The target, dihydroneopterin aldolase: MEDRLQLEVHDLEVQVLTGIYSEETHLPQPLRISLTVDLDCPARYTPDSPLTESKNYLDLKHAATQLPEGVHFTLIEGVADHICDTLFLQDKRVTRVQVKIVKLAIAEDGEAIGITLVRHRR

The starting nanobody: ELQLVESGGGLVQAGGSLTVSCAASGRTFSLLTMGWSRQAPGKERELVAVITPDGDTSYADTVKGRFTISRDNAKNTLYLQMNSLKPEDTAMYYCAAVDQSGRPQLYWGQGTQVTVSG

Modelled complex:
């Protein structure tokens, strides 16, 4: 049984070129993106623990919001994998990334329509 | 924009050695965290080696002790020295980079094929 730390950023709204029908002529579509990232953690955190024993939450935010300019992702699964690839390259301590993506343009009356993709460092 | 171009792939016998290279242009090379990923037919992409701007390296267990990642900031070039090659190392090898001088963004090259026979 292992202790672990999950860092989370939830409900980021991001404009992304995605979808089968919008590939050629449509404007970016709004997505709501939530990330959960697993790290190994030290035995204990103290008031003096440095950020190096954890991870800057802005890294998660930027991985979701700094998608390549002008690139169209046919599927939102591709957006999720891009985010995972960024986080795994950036920080060797990241062992698992969960990406939840909700397609806001097609959701009505409180619906949440989308995916959750989970990748482990291979 | 950052552009990454791999080269040096080819056919090599098992037990042999090969170096692949990645030329980078369009961004300050010395600030990039860089790595190599590989993808074999029908397999998931695997991040095999990473090198930071400070020269810190890490490796996947599947290649540890056999592969060496290095960088030459004067030539804007990333290298992967692959020794003791196995048929399981056969894959398309991709150069990857994250520019951390601002908001990080992931870039990929188009890949170079490495085929290990025998």
């Amino acid at each position: 049984m292992e202790d672990r730390l999950q860092l989370e950023v939830h409900d980021l709204e991001v404009q992304v070129l995605t979808g089968i029908y919008s590939e050629e002529t449509h404007l970016p579509q709004p997505l709501r993106i939530s990330l959960t990232v697993d790290l190994d953690c030290p035995a204990r955190y103290t008031p003096d623990s440095p950020l190096t024993e954890s991870k800057n939450y802005l890294d998660l935010k930027h991985a979701a919001t700094q998608l390549p300019e002008g690139v169209h992702f046919t599927l939102i699964e591709g957006v999720a994998d891009h985010i995972c690839d960024t986080l795994f390259l950036q920080d060797k301590r990241v062992t698992r990334v969960q990406v939840k993506i909700v397609k806001l343009a097609i959701a009505e009356d409180g619906e949440a329509i989308g995916i959750t993709l989970v990748r482990h460092r291979r | 924009e950052l552009q990454l171009v791999e080269s040096g792939g080819g056919l090599v016998q098992a037990g042999g050695s090969l170096t692949v290279s990645c030329a980078a242009s369009g961004r300050t090379f010395s600030l990039l965290t860089m790595g190599w990923s590989r993808q074999a037919p029908g397999k998931e992409r695997e991040l095999v080696a990473v090198i930071t701007p400070d020269g810190d390296t890490s490796y996947a267990d599947t290649v540890k002790g056999r592969f060496t990642i290095s960088r030459d900031n004067a030539k804007n070039t990333l290298y992967l020295q692959m020794n003791s090659l196995k048929p399981e190392d056969t894959a398309m090898y991709y150069c990857a980079a994250v520019d951390q001088s601002g908001r990080p963004q992931l870039y990929w090259g188009q890949g170079t094929q490495v085929t290990v026979s025998g």

The site was a largely helical patch around the target's Leu89, which met the binder's Leu47, Val50 and Val98. The binder's CDR3 loop also reached the target's His62, Gln66, His82, Asp85 and Thr86, while CDR2 met Lys92 and the framework extended to Arg119 and Arg122. Numbering runs sequentially along each chain and follows no antibody scheme. All structures and binding outcomes here were computed, and none was measured.

The first step was P104V, at a CDR3 proline that rested against the target's His62. The variant was a better predicted binder and became the template, the design on which further replacements were made. Val104 kept His62 and also reached the target's Asp59 and Gln90. Elsewhere, the binder's Val98 gained Gln90 and its Ser58 lost Lys92. Removing the proline ring may have let the loop settle more closely.

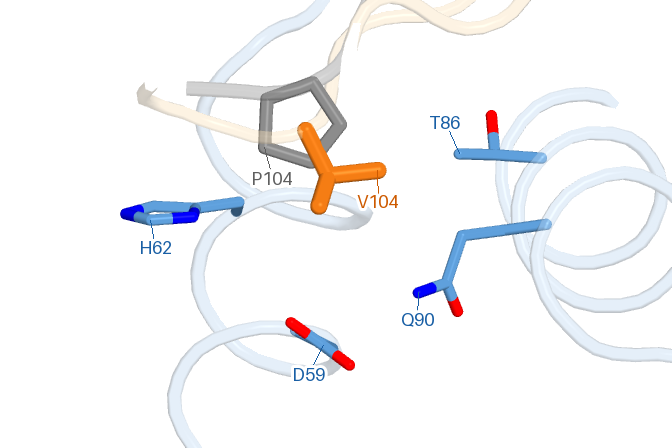
P104V beside Asp59, His62, Thr86 and Gln90, with the old side chain gray, the new one orange and target residues blue. Each close-up shows one of several predicted models, with close polar atoms joined by dashes; the discussion ignores those that don't recur across predictions.

Next came T52N, at a CDR2 position without steady target contact, and V98L, where valine touched the target's Leu89 and Gln90. This pair made a better predicted binder and was carried forward as the template. Asn52 formed no steady contact, and Leu98 kept the same partners, perhaps filling the space more fully, though neither replacement was tested alone. The binder's Arg103 gained a hydrogen bond to the target's Leu67 backbone, and its Glu46 and Ser58 met Arg122 and Lys92, respectively. Its Val104 lost Asp59 and Gln90, and its Leu106 lost Thr86.

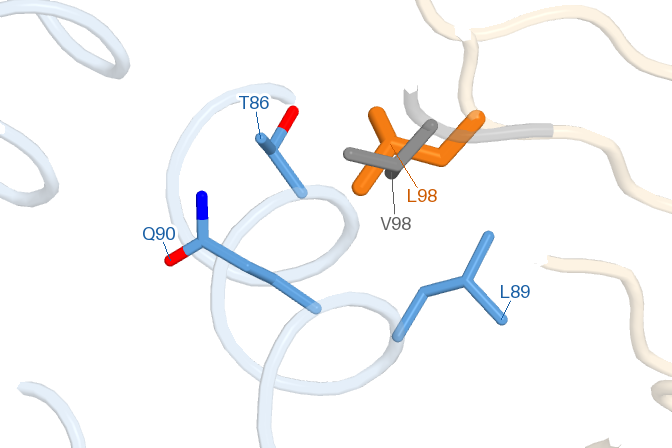
V98L with the target's Thr86, Leu89 and Gln90.

A96L and L106P changed two CDR3 residues: Ala96 grazed the target's Leu89, and Leu106 lay against His82 and Asp85. The result was a far poorer predicted binder, with no reliable placement on the target. Proline may have distorted the loop, or the added leucine may have lacked room.

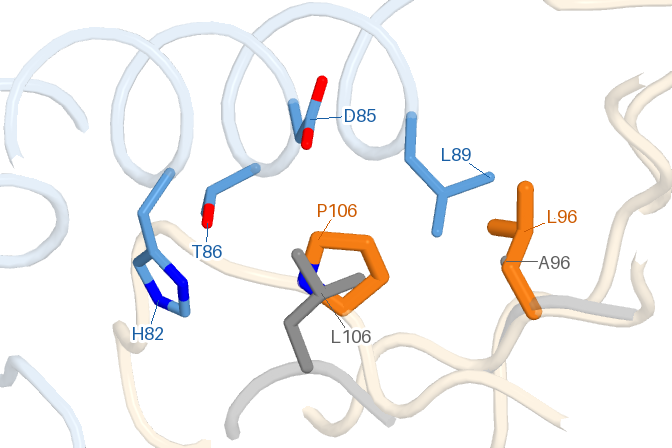
L106P and A96L on the template's pose, with the target's His82, Asp85, Thr86 and Leu89.

L98Y replaced the leucine against the target's Leu89 and Gln90, and V104S replaced a valine that made a backbone hydrogen bond to the target's Gln66. Together they gave a much poorer predicted binder than the template, and its position was uncertain. Serine could in principle keep a backbone bond, so crowding by tyrosine or the loss of valine's nonpolar bulk seemed likelier causes.

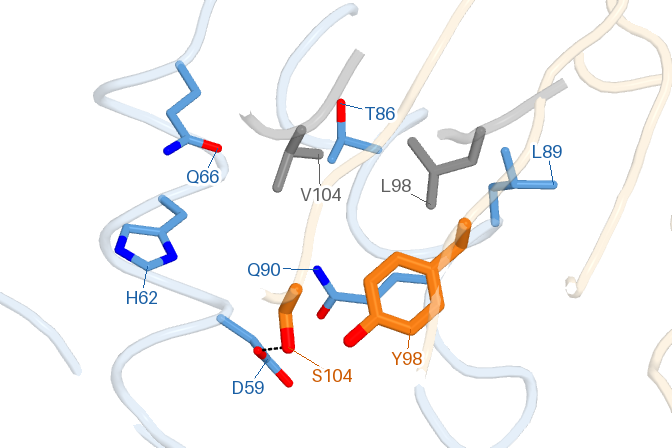
L98Y and V104S with the target's His62, Gln66, Leu89 and Gln90.

A97W enlarged a CDR3 alanine that only brushed the target's Leu89. This alone made a much poorer predicted binder, whose contacts could not be assigned. The indole probably did not fit at the base of the loop.

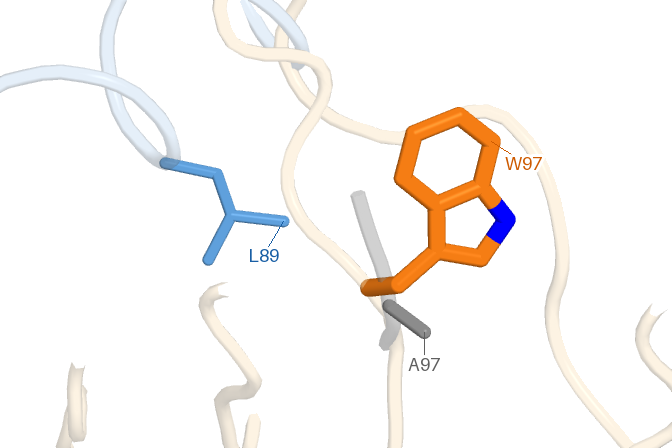
A97W on the template's pose, with the target's Leu89.

R103H altered the CDR3 arginine that lay along the target's Gln66 and Glu69, formed a salt bridge with Glu69 and hydrogen-bonded to the Leu67 backbone. The variant was a poorer predicted binder, so arginine stayed. His103 retained only Gln66. Shorter and mostly uncharged, histidine presumably could neither reach the backbone nor pair with the acid.

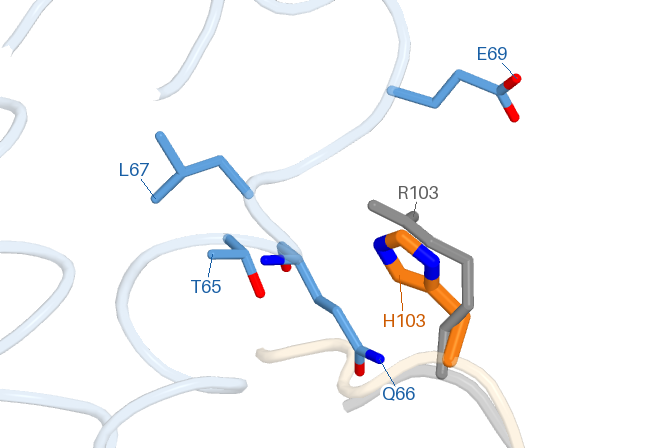
R103H with the target's Gln66, Leu67 and Glu69.

The following step introduced two arginines, T57R and A96R, where Thr57 skimmed the target's Lys92 and Ala96 its Leu89. A far poorer predicted binder resulted, with no dependable bound arrangement. Arg57 may have been repelled by the lysine, or Arg96 may have forced a large charged group against a nonpolar surface.

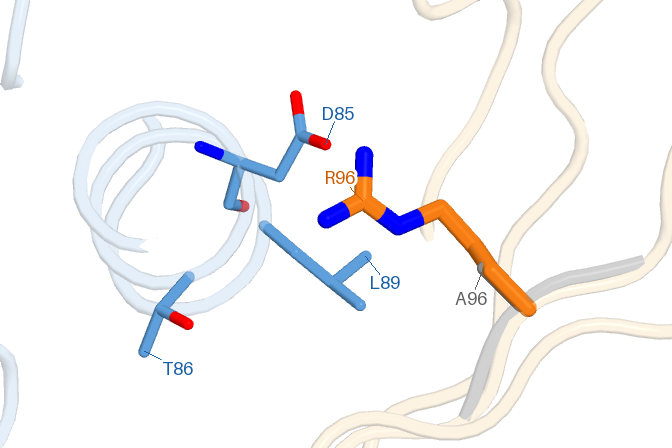
A96R on the template's pose, with the target's Asp85, Thr86 and Leu89.

M34H, at a CDR1 methionine in marginal contact with the target's Leu89, was paired with D56W, at the CDR2 aspartate that formed a salt bridge with the target's Lys92. The variant was a much poorer predicted binder and could not be placed with confidence. Tryptophan cannot supply that charge pair, and histidine might have disturbed the nanobody's core, where this methionine usually points.

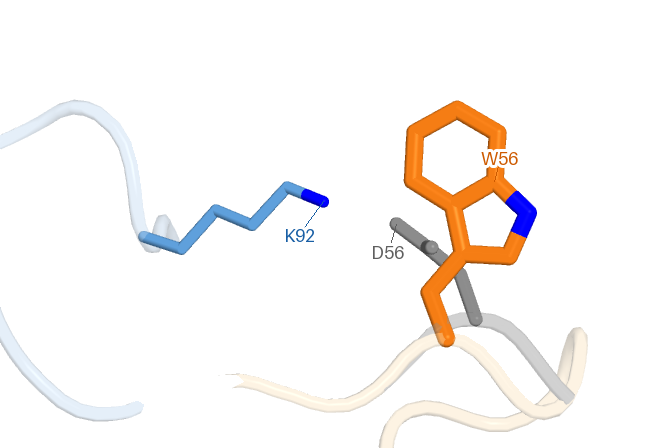
D56W with the target's Lys92.

T33L and T57Y exchanged two threonines, the first resting on the target's Leu89 and the second just reaching its Lys92. This combination was a far poorer predicted binder, and its interface was unresolved. Both new side chains were larger and may have crowded the contact, but their effects could not be separated.

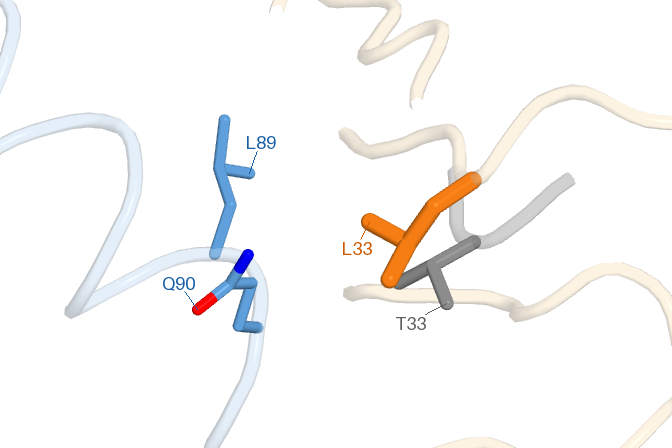
T33L with the target's Leu89 and Gln90.

In the next step, L98F changed the leucine on the target's Leu89 and Gln90, while R103K changed the arginine that engaged Gln66, Leu67 and Glu69. They produced a much poorer predicted binder with no trustworthy contacts. A flat ring may have fitted less well than branched leucine, and lysine, although still positive, offers fewer hydrogen bonds than arginine.

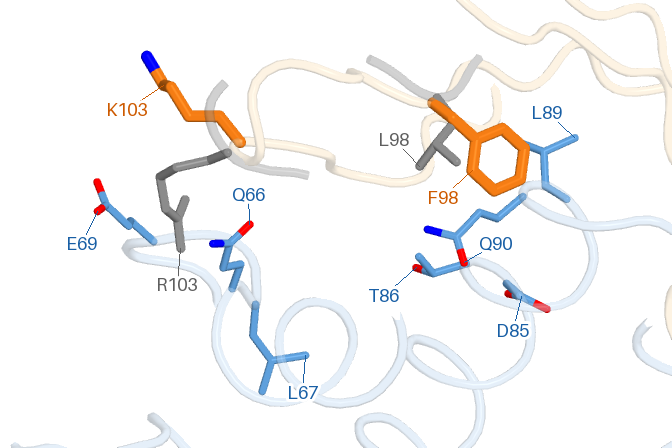
R103K and L98F on the template's pose, with the target's Gln66, Leu67, Glu69, Leu89 and Gln90.

L98A trimmed the same leucine, which touched the target's Leu89 and Gln90, to a methyl group. That was enough to give a far poorer predicted binder, without a settled position on the target. Alanine probably left a gap where leucine had supplied nonpolar packing.

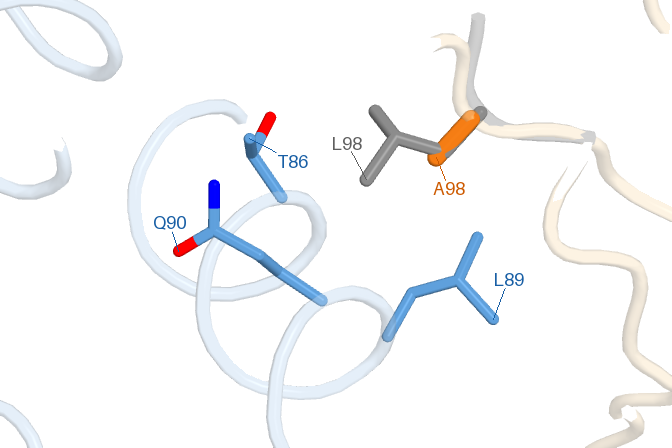
L98A on the template's pose, with the target's Thr86, Leu89 and Gln90.

G35R added a side chain to a CDR1 glycine in faint contact with the target's Leu89. Compared with the template, it was a much poorer predicted binder, and no clear binding mode emerged. There was probably little room for a long, charged residue so near that leucine.

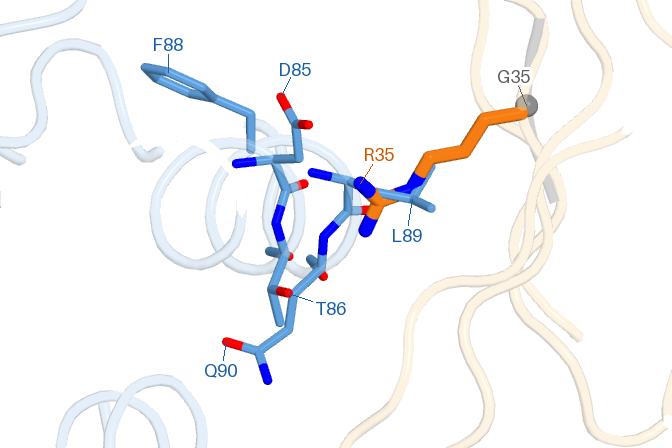
G35R on the template's pose, with the target's Asp85, Phe88 and Leu89.

G35A, at the same glycine near the target's Leu89, came with L106Y, at the leucine against His82 and Asp85. The pair yielded a far poorer predicted binder of uncertain orientation. Even a methyl group may have been too much at position 35, though the tyrosine could equally have been responsible.

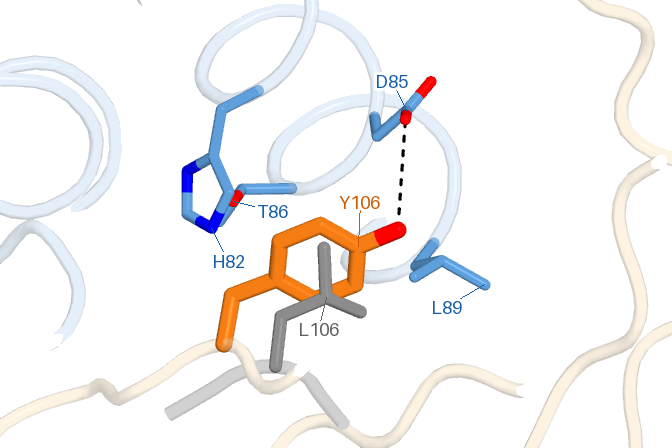
L106Y with the target's His82, Asp85, Thr86 and Leu89.

Q100V replaced a CDR3 glutamine that hydrogen-bonded to the target's Gln90, and L106N replaced the leucine on His82 and Asp85. The outcome was a much poorer predicted binder, for which no contacts could be read. Valine's side chain cannot make that bond and asparagine offers less nonpolar surface, so either loss may have mattered.

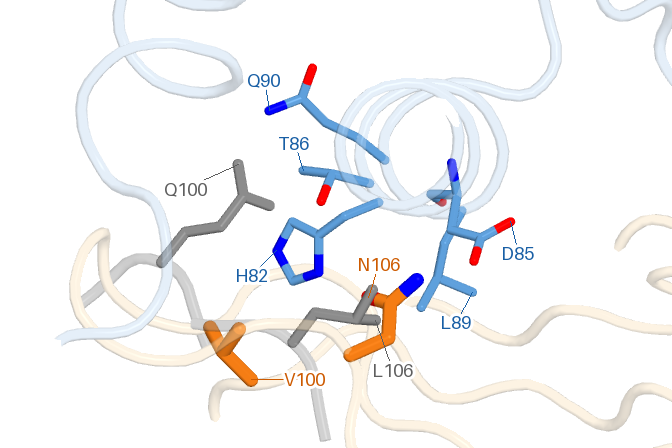
Q100V and L106N on the template's pose, with the target's His82, Asp85 and Gln90.

L31E in CDR1 and G55N in CDR2 changed residues that had no lasting contact with the target. The variant was about as good a predicted binder as the template, which was kept. Neither new residue gained a steady partner, suggesting that both faced solvent, where polar groups are easily accommodated.

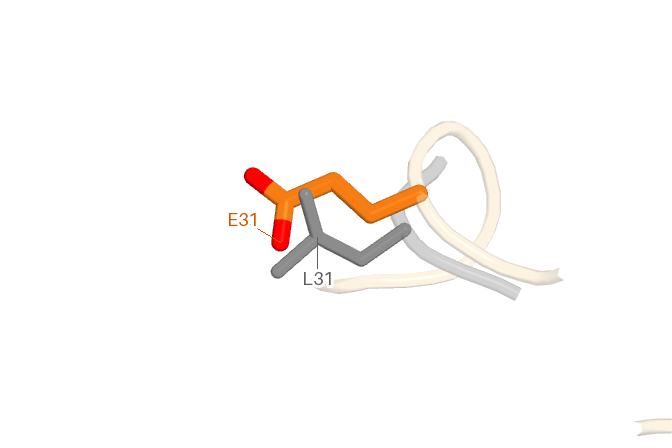
L31E, with no target residue close enough to be drawn.

T33V swapped the hydroxyl for a methyl group on the threonine that rested on the target's Leu89. It was neither a better nor a poorer predicted binder to any clear degree, and the template kept threonine. Val33 still touched Leu89, so the small branched shape probably mattered more than the hydroxyl.

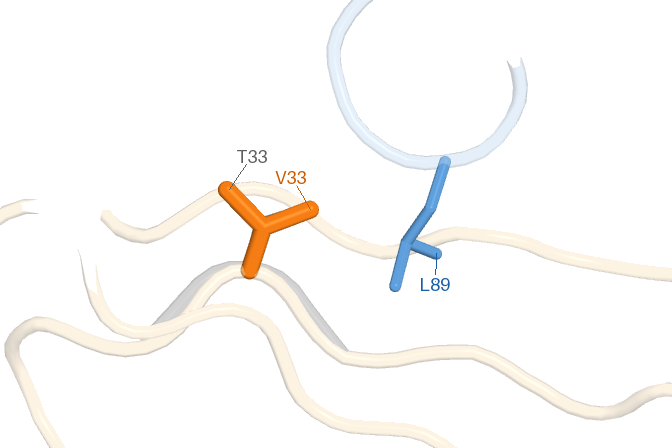
T33V with the target's Leu89.

V50Y, at the CDR2 valine against the target's Leu89, was combined with R103N, at the arginine that met Gln66, Leu67 and Glu69. This was a far poorer predicted binder and lacked a reliable placement. Asparagine has neither arginine's reach nor its charge, and tyrosine may also have overfilled the space around Leu89.

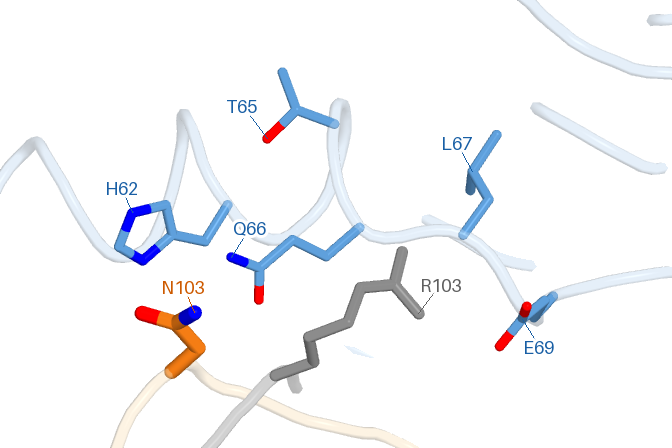
R103N with the target's Gln66, Leu67 and Glu69.

G102Y put a ring on a CDR3 glycine that lightly touched the target's Gln66. As a predicted binder it was roughly level with the template, and it was not carried forward. Tyr102 found no steady partner, while the binder's Arg103 lost its hydrogen bond to Leu67 and both its packing and salt bridge with Glu69. The contacts did not explain why these losses cost so little.

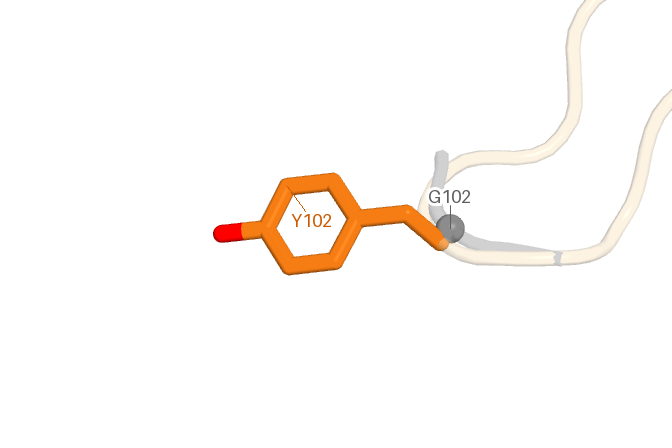
G102Y, with no target residue close enough to be drawn.

D56Y and A97Y placed tyrosines at the aspartate paired with the target's Lys92 and the alanine that grazed its Leu89. They made a much poorer predicted binder, with no well-defined complex. The missing negative charge may have contributed, as may bulk at position 97, in line with A97W.

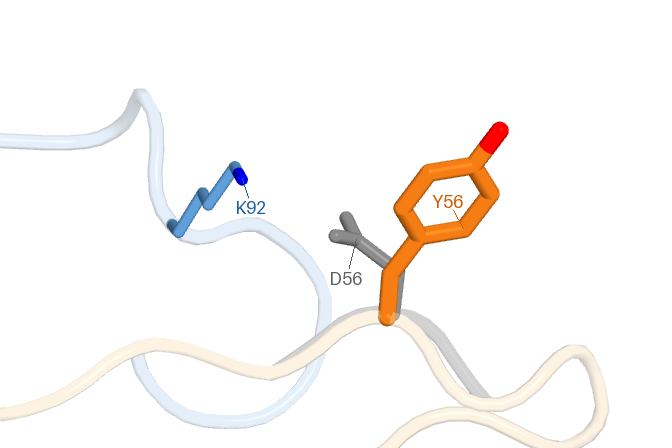
D56Y on the template's pose, with the target's Lys92.

The best design overall carried P104V, T52N and V98L. It was a far better predicted binder than the start, and its interface was modelled with moderate confidence.

Its sequence: ELQLVESGGGLVQAGGSLTVSCAASGRTFSLLTMGWSRQAPGKERELVAVINPDGDTSYADTVKGRFTISRDNAKNTLYLQMNSLKPEDTAMYYCAALDQSGRVQLYWGQGTQVTVSG

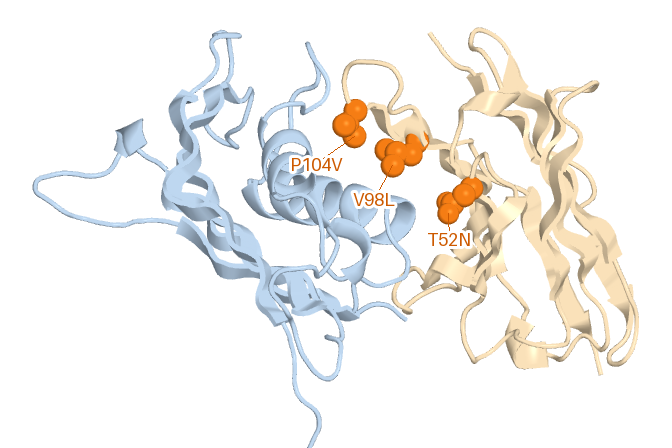
The whole final complex, with the target pale blue, the binder pale orange and the side chains that differ from the start as orange spheres.

The predictions favored a close, mostly nonpolar fit around the target's Leu89, supplied by the binder's Thr33, Leu47, Val50 and Leu98. Position 98 did best with leucine, position 33 accepted threonine or valine, and position 104, near the target's Gln66, preferred valine to proline. The binder's Leu106 covered the target's His82 and Asp85, with Trp108 also on Asp85. Polar contacts ringed this center, pairing the binder's Arg45, Asp56, Gln100 and Arg103 with the target's Asp85, Lys92, Gln90 and Glu69, respectively. Arginine was favored over histidine at 103, although G102Y cast doubt on how much its salt bridge contributed. Positions 50, 56, 100 and 106 were changed only in pairs, and the framework contacts were never varied, so their individual needs remained uncertain.

The predictions argued most directly against shrinking Leu98 to alanine or putting large side chains at the binder's Gly35 and Ala97. Paired replacements also cautioned against bulk at 33, 57 and 96 and against aromatic rings at 50, 56, 98 and 106. Positions 31, 55 and 102 tolerated the replacements tried but offered no predicted gain.